Biochemist: What surface of the target does the binder cover?

Structural biologist: A mostly helical face of RPAC2, a probable subunit of RNA polymerases I and III from Aphidomorpha. It mixes hydrophobic side chains with polar and charged ones, and a 93-residue minibinder lies against it.

Biochemist: The target sequence is: MAELQDDEDIGPSELDRTFIFEDEGHTLGSLITYVLESFPETDFCAYSIRHPSENKMYLRLKVKEGNTVEDVFKHGIQELNKMLNHVKKTFKKSISAYEENTSTA

The starting binder is: NEIEFVLDNLKEAFEDDSLAKRFIAKLNEVKPFLSDDTREFVDVFILQFKVVRLSGDEEDEEEFVESQRPILESNKPLVALFKNVFKEIEENQ

Backbone model:
């Protein structure tokens, strides 16, 4: 679950927020950051694991005027989902071929 | 049928955070014992499941659940895997 906090500045929270993800790490953090950094609406995006024992991932997202952090984040999640659907299509074909060779046992 | 059992439980997992967490945990527990190709699929499956949970959009959840159907129809070992995982969670309530 993501939690929001203002980071540095008096600026509107709609433009700059830090999300907190429970039980997530470098895999999801790097993928979400990668997608969000690709958008022209994004000023800054980075993730961090501040205390490994916490099992928390922090993601800071800053967006340009005319956008909101919430909308850009949702767009990023949608794009990541599309990417994963494409990867999954590749596995579907490969897994079906393996199933026939391994038979029922 | 077994595929409907899996899909119904997957749909329930989007509504029950405890079920979702136990489902992910159990998949990660059994993952080392799977074939390489099945394990790679399960890795991507878990990641997408988490991403859809972050969206919180019922349409995305329904699409995710139904997109599994053709994969399950063509992969009996995968159906057995997910069925057994959900059955084990149910038994260890």
């Amino acid at each position: 679950m993501a939690e929001l906090q203002d980071d540095e500045d008096i600026g509107p929270s709609e433009l700059d927020r830090t999300f907190i993800f429970e039980d997530e790490g470098h895999t999801l953090g790097s993928l979400i950051t990668y997608v969000l950094e690709s958008f022209p609406e994004t000023d800054f995006c980075a993730y961090s694991i501040r205390h490994p024992s916490e099992n928390k991932m922090y993601l800071r997202l800053k967006v340009k005027e005319g956008n909101t952090v919430e909308d850009v984040f949702k767009h990023g999640i949608q794009e990541l989902n599309k990417m994963l659907n494409h990867v999954k299509k590749t596995f579907k074909k490969s897994i079906s071929a393996y199933e026939e060779n391994t038979s029922t046992a | 049928n077994e595929i409907e059992f899996v899909l119904d439980n997957l749909k329930e997992a989007f509504e029950d955070d405890s079920l979702a967490k136990r489902f992910i945990a159990k998949l990660n527990e059994v993952k080392p014992f799977l074939s390489d190709d099945t394990r790679e699929f399960v890795d991507v499956f878990i990641l997408q499941f988490k991403v859809v949970r972050l969206s919180g959009d019922e349409e995305d959840e329904e699409e995710f659940v139904e997109s599994q159907r053709p994969i399950l129809e063509s992969n009996k070992p995968l159906v057995a895997l997910f069925k057994n995982v959900f059955k084990e969670i149910e038994e260890n309530q």

How do they meet?

Structural biologist: The binder's helix 3 runs along the target's long C-terminal helix, from I77 to I95, and also reaches F21, E24, T27 and L31. All structures and outcomes here are a model's predictions, not measurements, and real binding may differ. Each round makes replacements in the template, the best binder so far, and is compared with it.

Biochemist: What does L54R do in the opening round?

Structural biologist: It is computed to be strongly unfavorable. Leucine, in helix 3, rests against the target's F21 and I77. Arginine leaves I77, forming a salt bridge with E24 and hydrogen bonds to the backbone of M1 and E22. These apparently cannot make up for a lost hydrophobic fit.

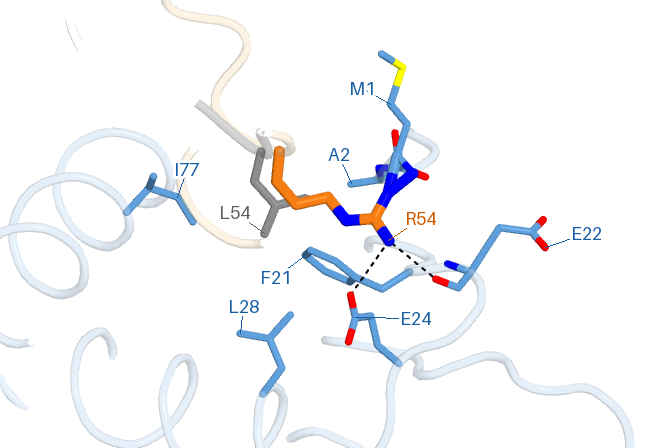
L54R with the target's F21, E24 and I77; the old side chain is gray, the new one orange and target residues blue. The close-ups each come from a single predicted structure, whose polar contacts are dashed; the text goes by what most predictions agree on, which may be fewer bonds.

Biochemist: And F41I, V44A and L47Q, all in helix 3?

Structural biologist: They come out far behind, and the binder can no longer be placed reliably. The original residues cover a largely hydrophobic stretch of the target, including L31, L84, V87, F91 and I95. Shrinking two and making the third polar probably weakens that packing, though their shares are unknown.

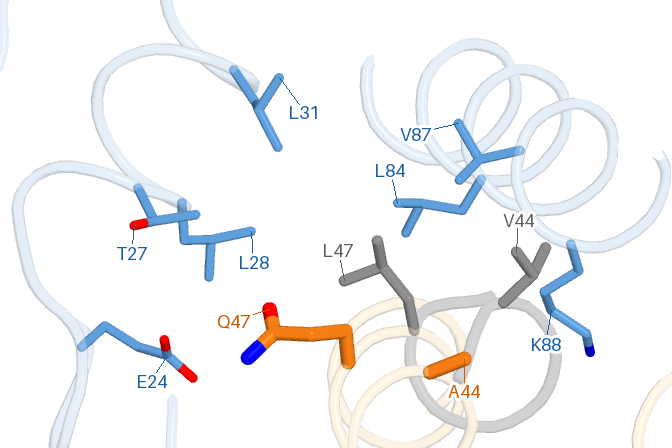
L47Q and V44A with the target's T27, L31, L84 and V87.

Biochemist: What about E40D, L54K and P77A?

Structural biologist: Also strongly unfavorable, with no dependable binding geometry predicted. In the template, E40 touches the target's F91, and P77 in helix 5 touches its E99. Lysine again brings charge to the hydrophobic site at position 54, a plausible but unisolated cause.

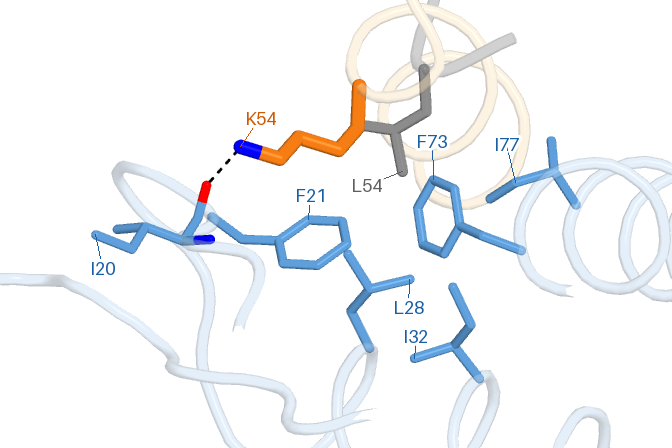
L54K with the target's F21, L28, F73 and I77.

Biochemist: How does D60M fare?

Structural biologist: It comes out ahead in the prediction and enters the template. The aspartate in helix 4 has no lasting target contact, whereas methionine lies against the target's N81. A longer, uncharged side chain seems to extend the covered surface.

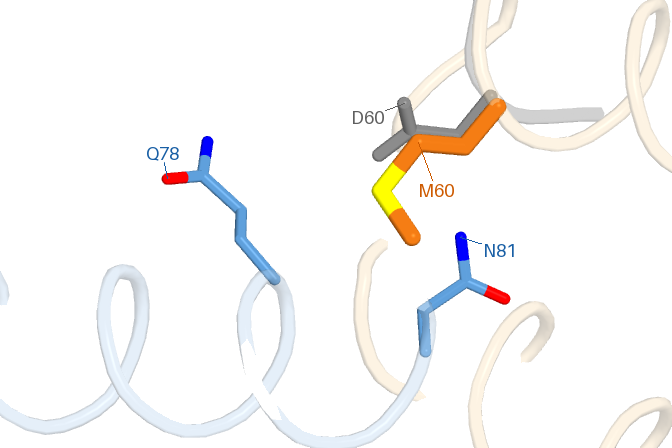
D60M with the target's Q78 and N81.

Biochemist: Next, E40Y, M60H and K76R?

Structural biologist: The prediction puts them far behind. Histidine trades the target's N81 for Q78, tyrosine keeps F91, and position 76 in helix 5 stays out of contact. The binder's S67 also loses its hydrogen bond to the target's K88. Giving up methionine's fit may contribute.

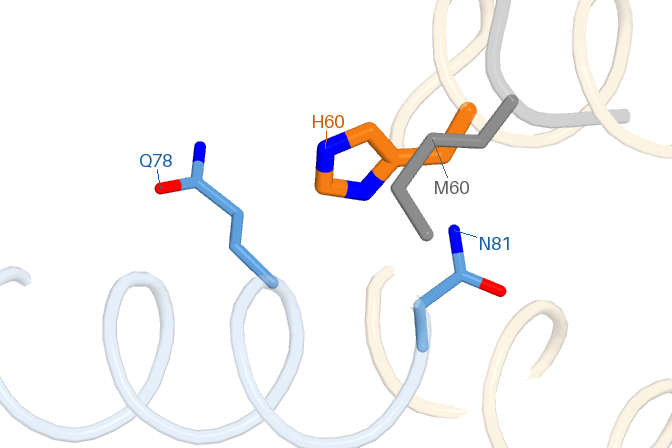
M60H with the target's Q78 and N81.

Biochemist: What does S35P do by itself?

Structural biologist: It is computed to be about neutral, so the template stands. Neither serine nor proline, in the loop before helix 3, holds a steady contact with the target.

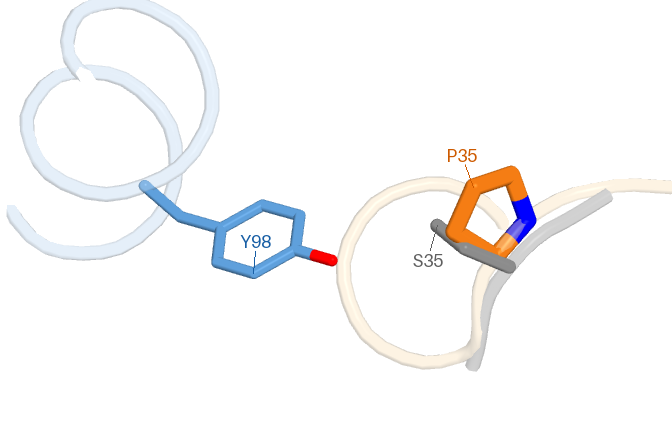
S35P with the target's Y98.

Biochemist: And R53K, M60F and F64Y?

Structural biologist: That set is computed to be highly unfavorable. Phenylalanine 60 reaches the target's I77, Q78 and N81, while positions 53 and 64 only graze the surface. But the binder shifts, its V51 moving from the target's N81 to I77, and S67 releases K88. Perhaps the rigid ring fits less easily than methionine.

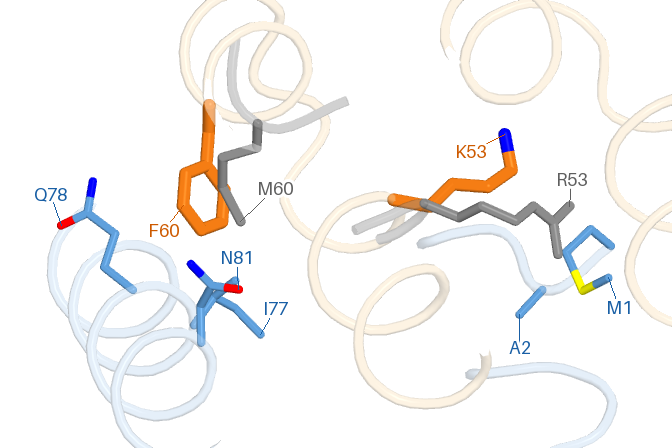
M60F and R53K with the target's M1, I77, Q78 and N81.

Biochemist: What happens with T38Y?

Structural biologist: It comes out level and is not kept. Unlike threonine, this helix 3 tyrosine reaches the target, lying on I95 and hydrogen bonding to E99. The contacts don't explain why that brings no gain.

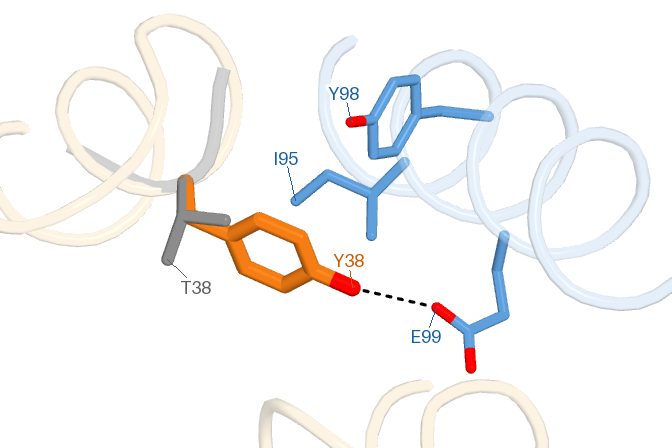
T38Y with the target's I95, Y98 and E99.

Biochemist: How about K21E, S55P and F64Y?

Structural biologist: They fall far behind in the prediction. Position 21 in helix 2 loses a faint contact with the target's D23, and 64 stays marginal. Proline 55 settles against the target's I77, but the binder's L47 loses T27 and its V51 loses N81 and L84. Proline may distort the end of helix 3, although F64Y, shared with another poor set, is also suspect.

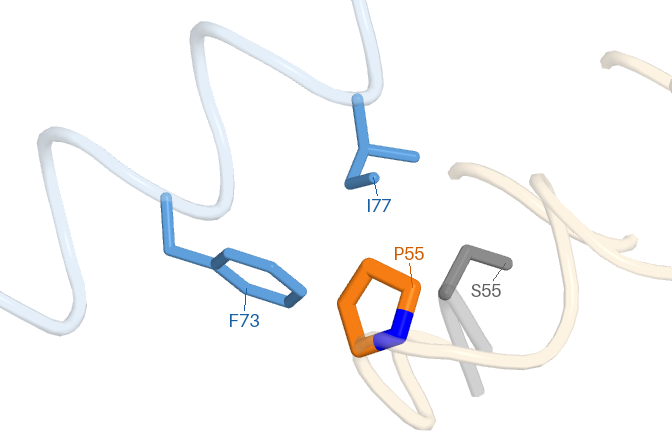
S55P with the target's F73 and I77.

Biochemist: What about T38Y with F41Y and L54I?

Structural biologist: The combination is computed to be favorable, and all three join the template. Isoleucine keeps the target's F21 and I77 and adds L28 and F73, suggesting a fuller hydrophobic fit. Y41 adds K92 and I95 to K88 and F91, and Y38 covers I95 and Y98. The binder's N75 gains a hydrogen bond to the backbone of I95. The binder's S67 loses its bond to K88, so that bond appears dispensable.

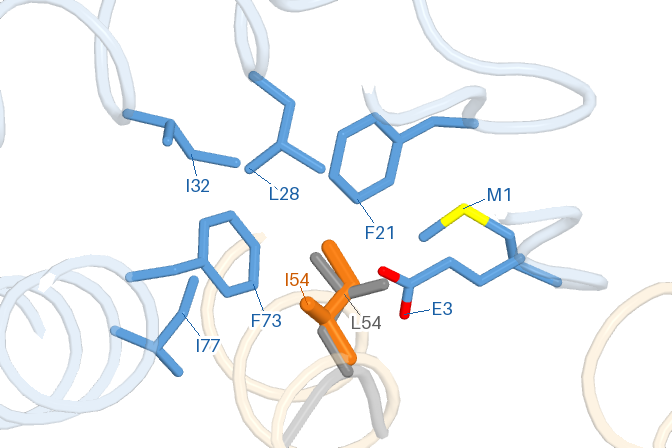
L54I with the target's F21, L28, F73 and I77.

Biochemist: And Y38T, Y41F and V44L?

Structural biologist: The prediction is essentially unchanged, and the template stays. Position 38 loses contact, F41 holds only the target's F91, and leucine keeps V87 and K88 but leaves F91. This hints that the retained I54 matters more than the tyrosines, unless L44 compensates.

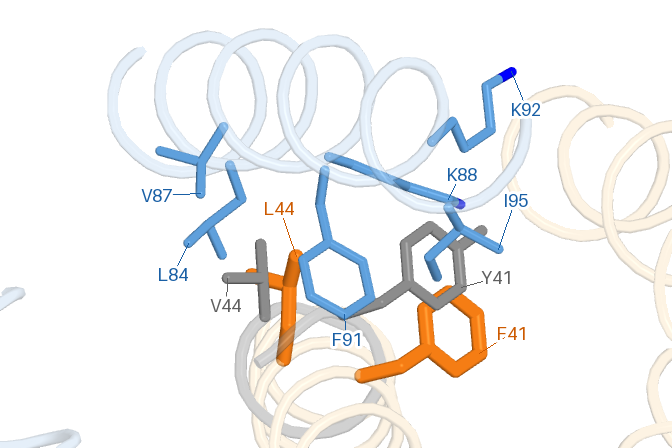
V44L and Y41F with the target's V87, K88, F91 and I95.

Biochemist: What follows from D37E, E40M and V52R?

Structural biologist: A large setback in the prediction. Within helix 3, position 37 loses its hydrogen bond to the target's S94, methionine keeps F91, and arginine meets N81. Meanwhile the binder's V51 loses N81 and L84, and its V44 trades V87 for L84. Disturbed central packing may be the cost.

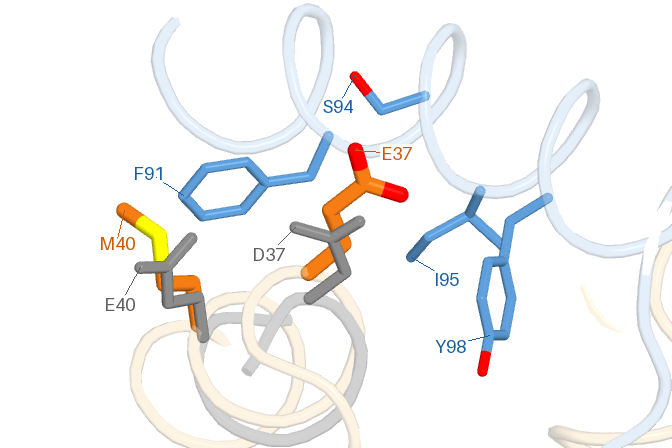
D37E and E40M with the target's F91, S94 and I95.

Biochemist: And Y38K, Y41H and L78F?

Structural biologist: They come out about even and are not adopted. Lysine makes no steady contact, and histidine merely brushes the target's F91 and I95. Phenylalanine, from helix 5, now lies on I95, possibly offsetting the lost tyrosine contacts.

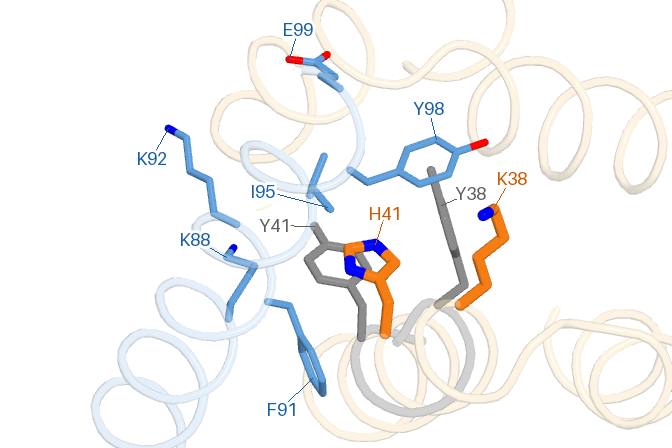
Y41H and Y38K with the target's F91, I95 and Y98.

Biochemist: What does F5W do?

Structural biologist: It is computed to make little difference, leaving the template as it is. Neither ring in helix 1 engages the target, although the binder's Y41 slips off the target's K92.

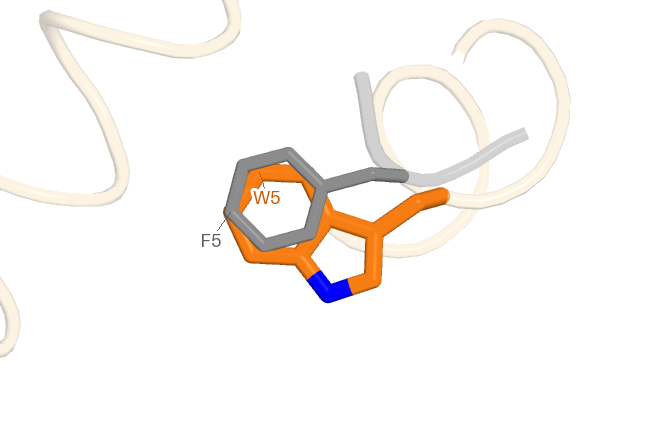
F5W, with no target residue close enough to be drawn.

Biochemist: How do Y38F, E40L and V44Q compare?

Structural biologist: They tie with the template, which stays. Phenylalanine keeps the target's I95 and Y98, so the hydroxyl seems unnecessary. Leucine keeps F91, and glutamine holds K88 and F91 without V87. Position 44 apparently tolerates some polarity in a side chain long enough to pack.

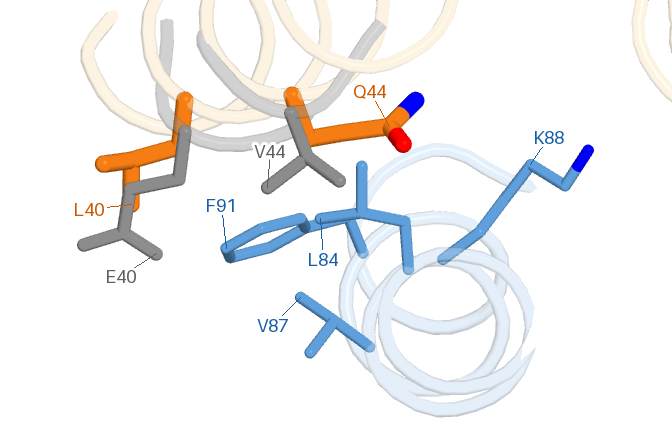
V44Q and E40L with the target's V87, K88 and F91.

Biochemist: What about S35P with D37A and N75H?

Structural biologist: These come out ahead, and all are carried forward. Proline now meets the target's Y98, and alanine exchanges a hydrogen bond to S94 for packing on S94, I95 and Y98. Histidine, in the loop after helix 4, gives up the backbone bond to I95 but lies along I95, S96 and E99, hydrogen bonding to E99. The end of the target helix seems better enclosed. S35P alone is neutral on an earlier template, so it may need its partners or add little.

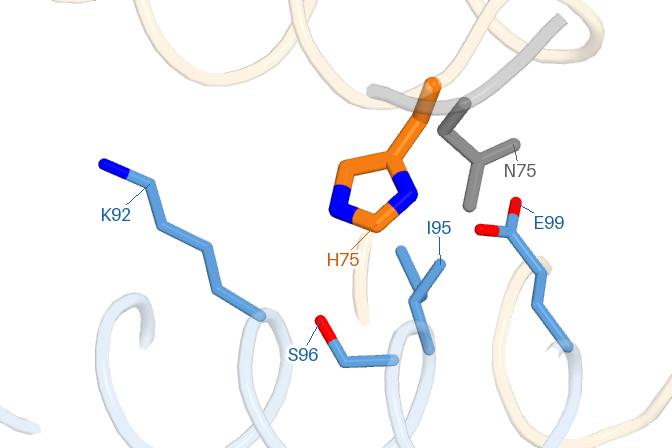
N75H with the target's I95, S96 and E99.

Biochemist: And E40Y, Y41N and K50R?

Structural biologist: They are computed to be markedly unfavorable. Tyrosine keeps the target's F91, but asparagine retains only I95 of its predecessor's partners. Arginine, in helix 3, preserves the salt bridge to E24 without lysine's packing. The binder's V51 and M60 both lose the target's N81. Losing the ring at 41 may hurt, though E40Y also appears in another poor set.

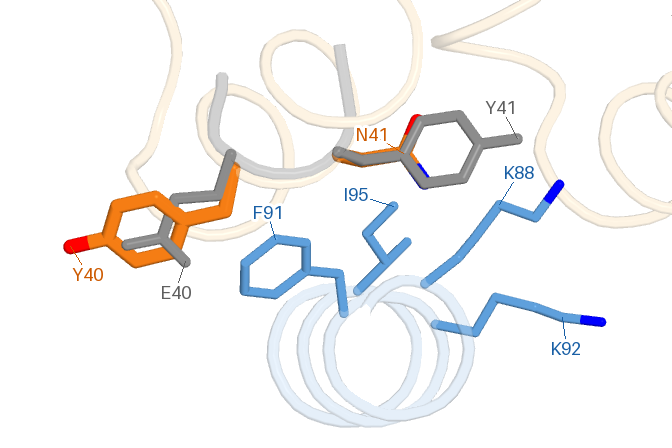
Y41N and E40Y with the target's K88, F91, K92 and I95.

Biochemist: What do Q48D, Q68T and V79L give?

Structural biologist: A favorable prediction, and all three enter the template. In helix 3, glutamine hydrogen bonds to the target's N81, N85 and K88. Aspartate drops N85, keeps N81 and its packing on L84, and forms a salt bridge with K88. That charge pairing is the likeliest explanation, since T68 in helix 4 and L79 in helix 5 make no steady target contact, but it is not isolated.

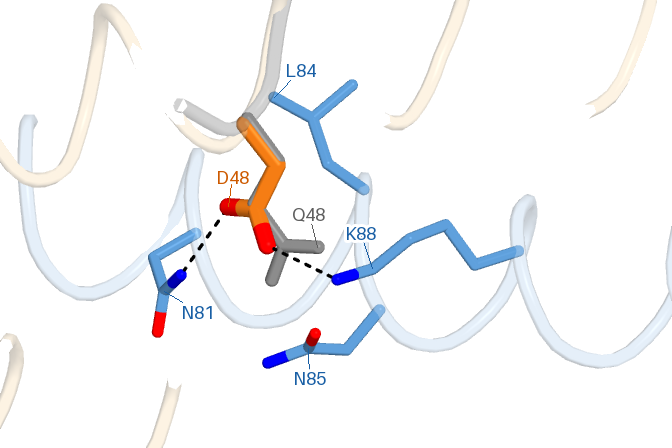
Q48D with the target's N81, L84, N85 and K88.

Biochemist: Which design is best overall?

Structural biologist: This latest template, which comes out far ahead of the start with a confidently predicted interface. It carries S35P, D37A, T38Y, F41Y, Q48D, L54I, D60M, Q68T, N75H and V79L.

Its sequence is: NEIEFVLDNLKEAFEDDSLAKRFIAKLNEVKPFLPDAYREYVDVFILDFKVVRISGDEEMEEEFVESTRPILESHKPLLALFKNVFKEIEENQ

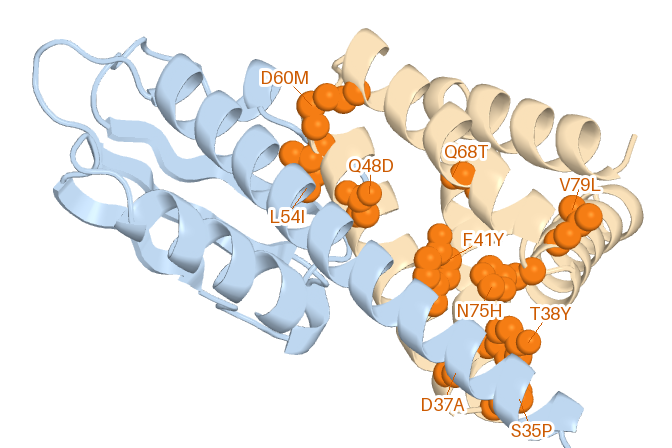
The final complex, target pale blue and binder pale orange, with side chains that differ from the start as orange spheres.

Biochemist: So what does this target want from a binder?

Structural biologist: The predictions favor a hydrophobic stripe along helix 3: I54 against the target's F21, F73 and I77, L47 and V51 around its L84, and V44 and a ring at 41 by its F91. Beside these, they favor complementary charges, with the binder's D48 facing the target's K88 and its K50 facing E24. At the edges, they favor flexible methionine at 60 by the target's N81 and, as a group, P35, A37 and H75 around its I95 to E99. Position 38 is permissive.

They disfavor positive charge at 54, the clearest thing to avoid. Less certainly, because these come in combinations, they disfavor rings at 60, tyrosine at 40 or 64, proline at 55, and stripping hydrophobic bulk from 41, 44 and 47 together.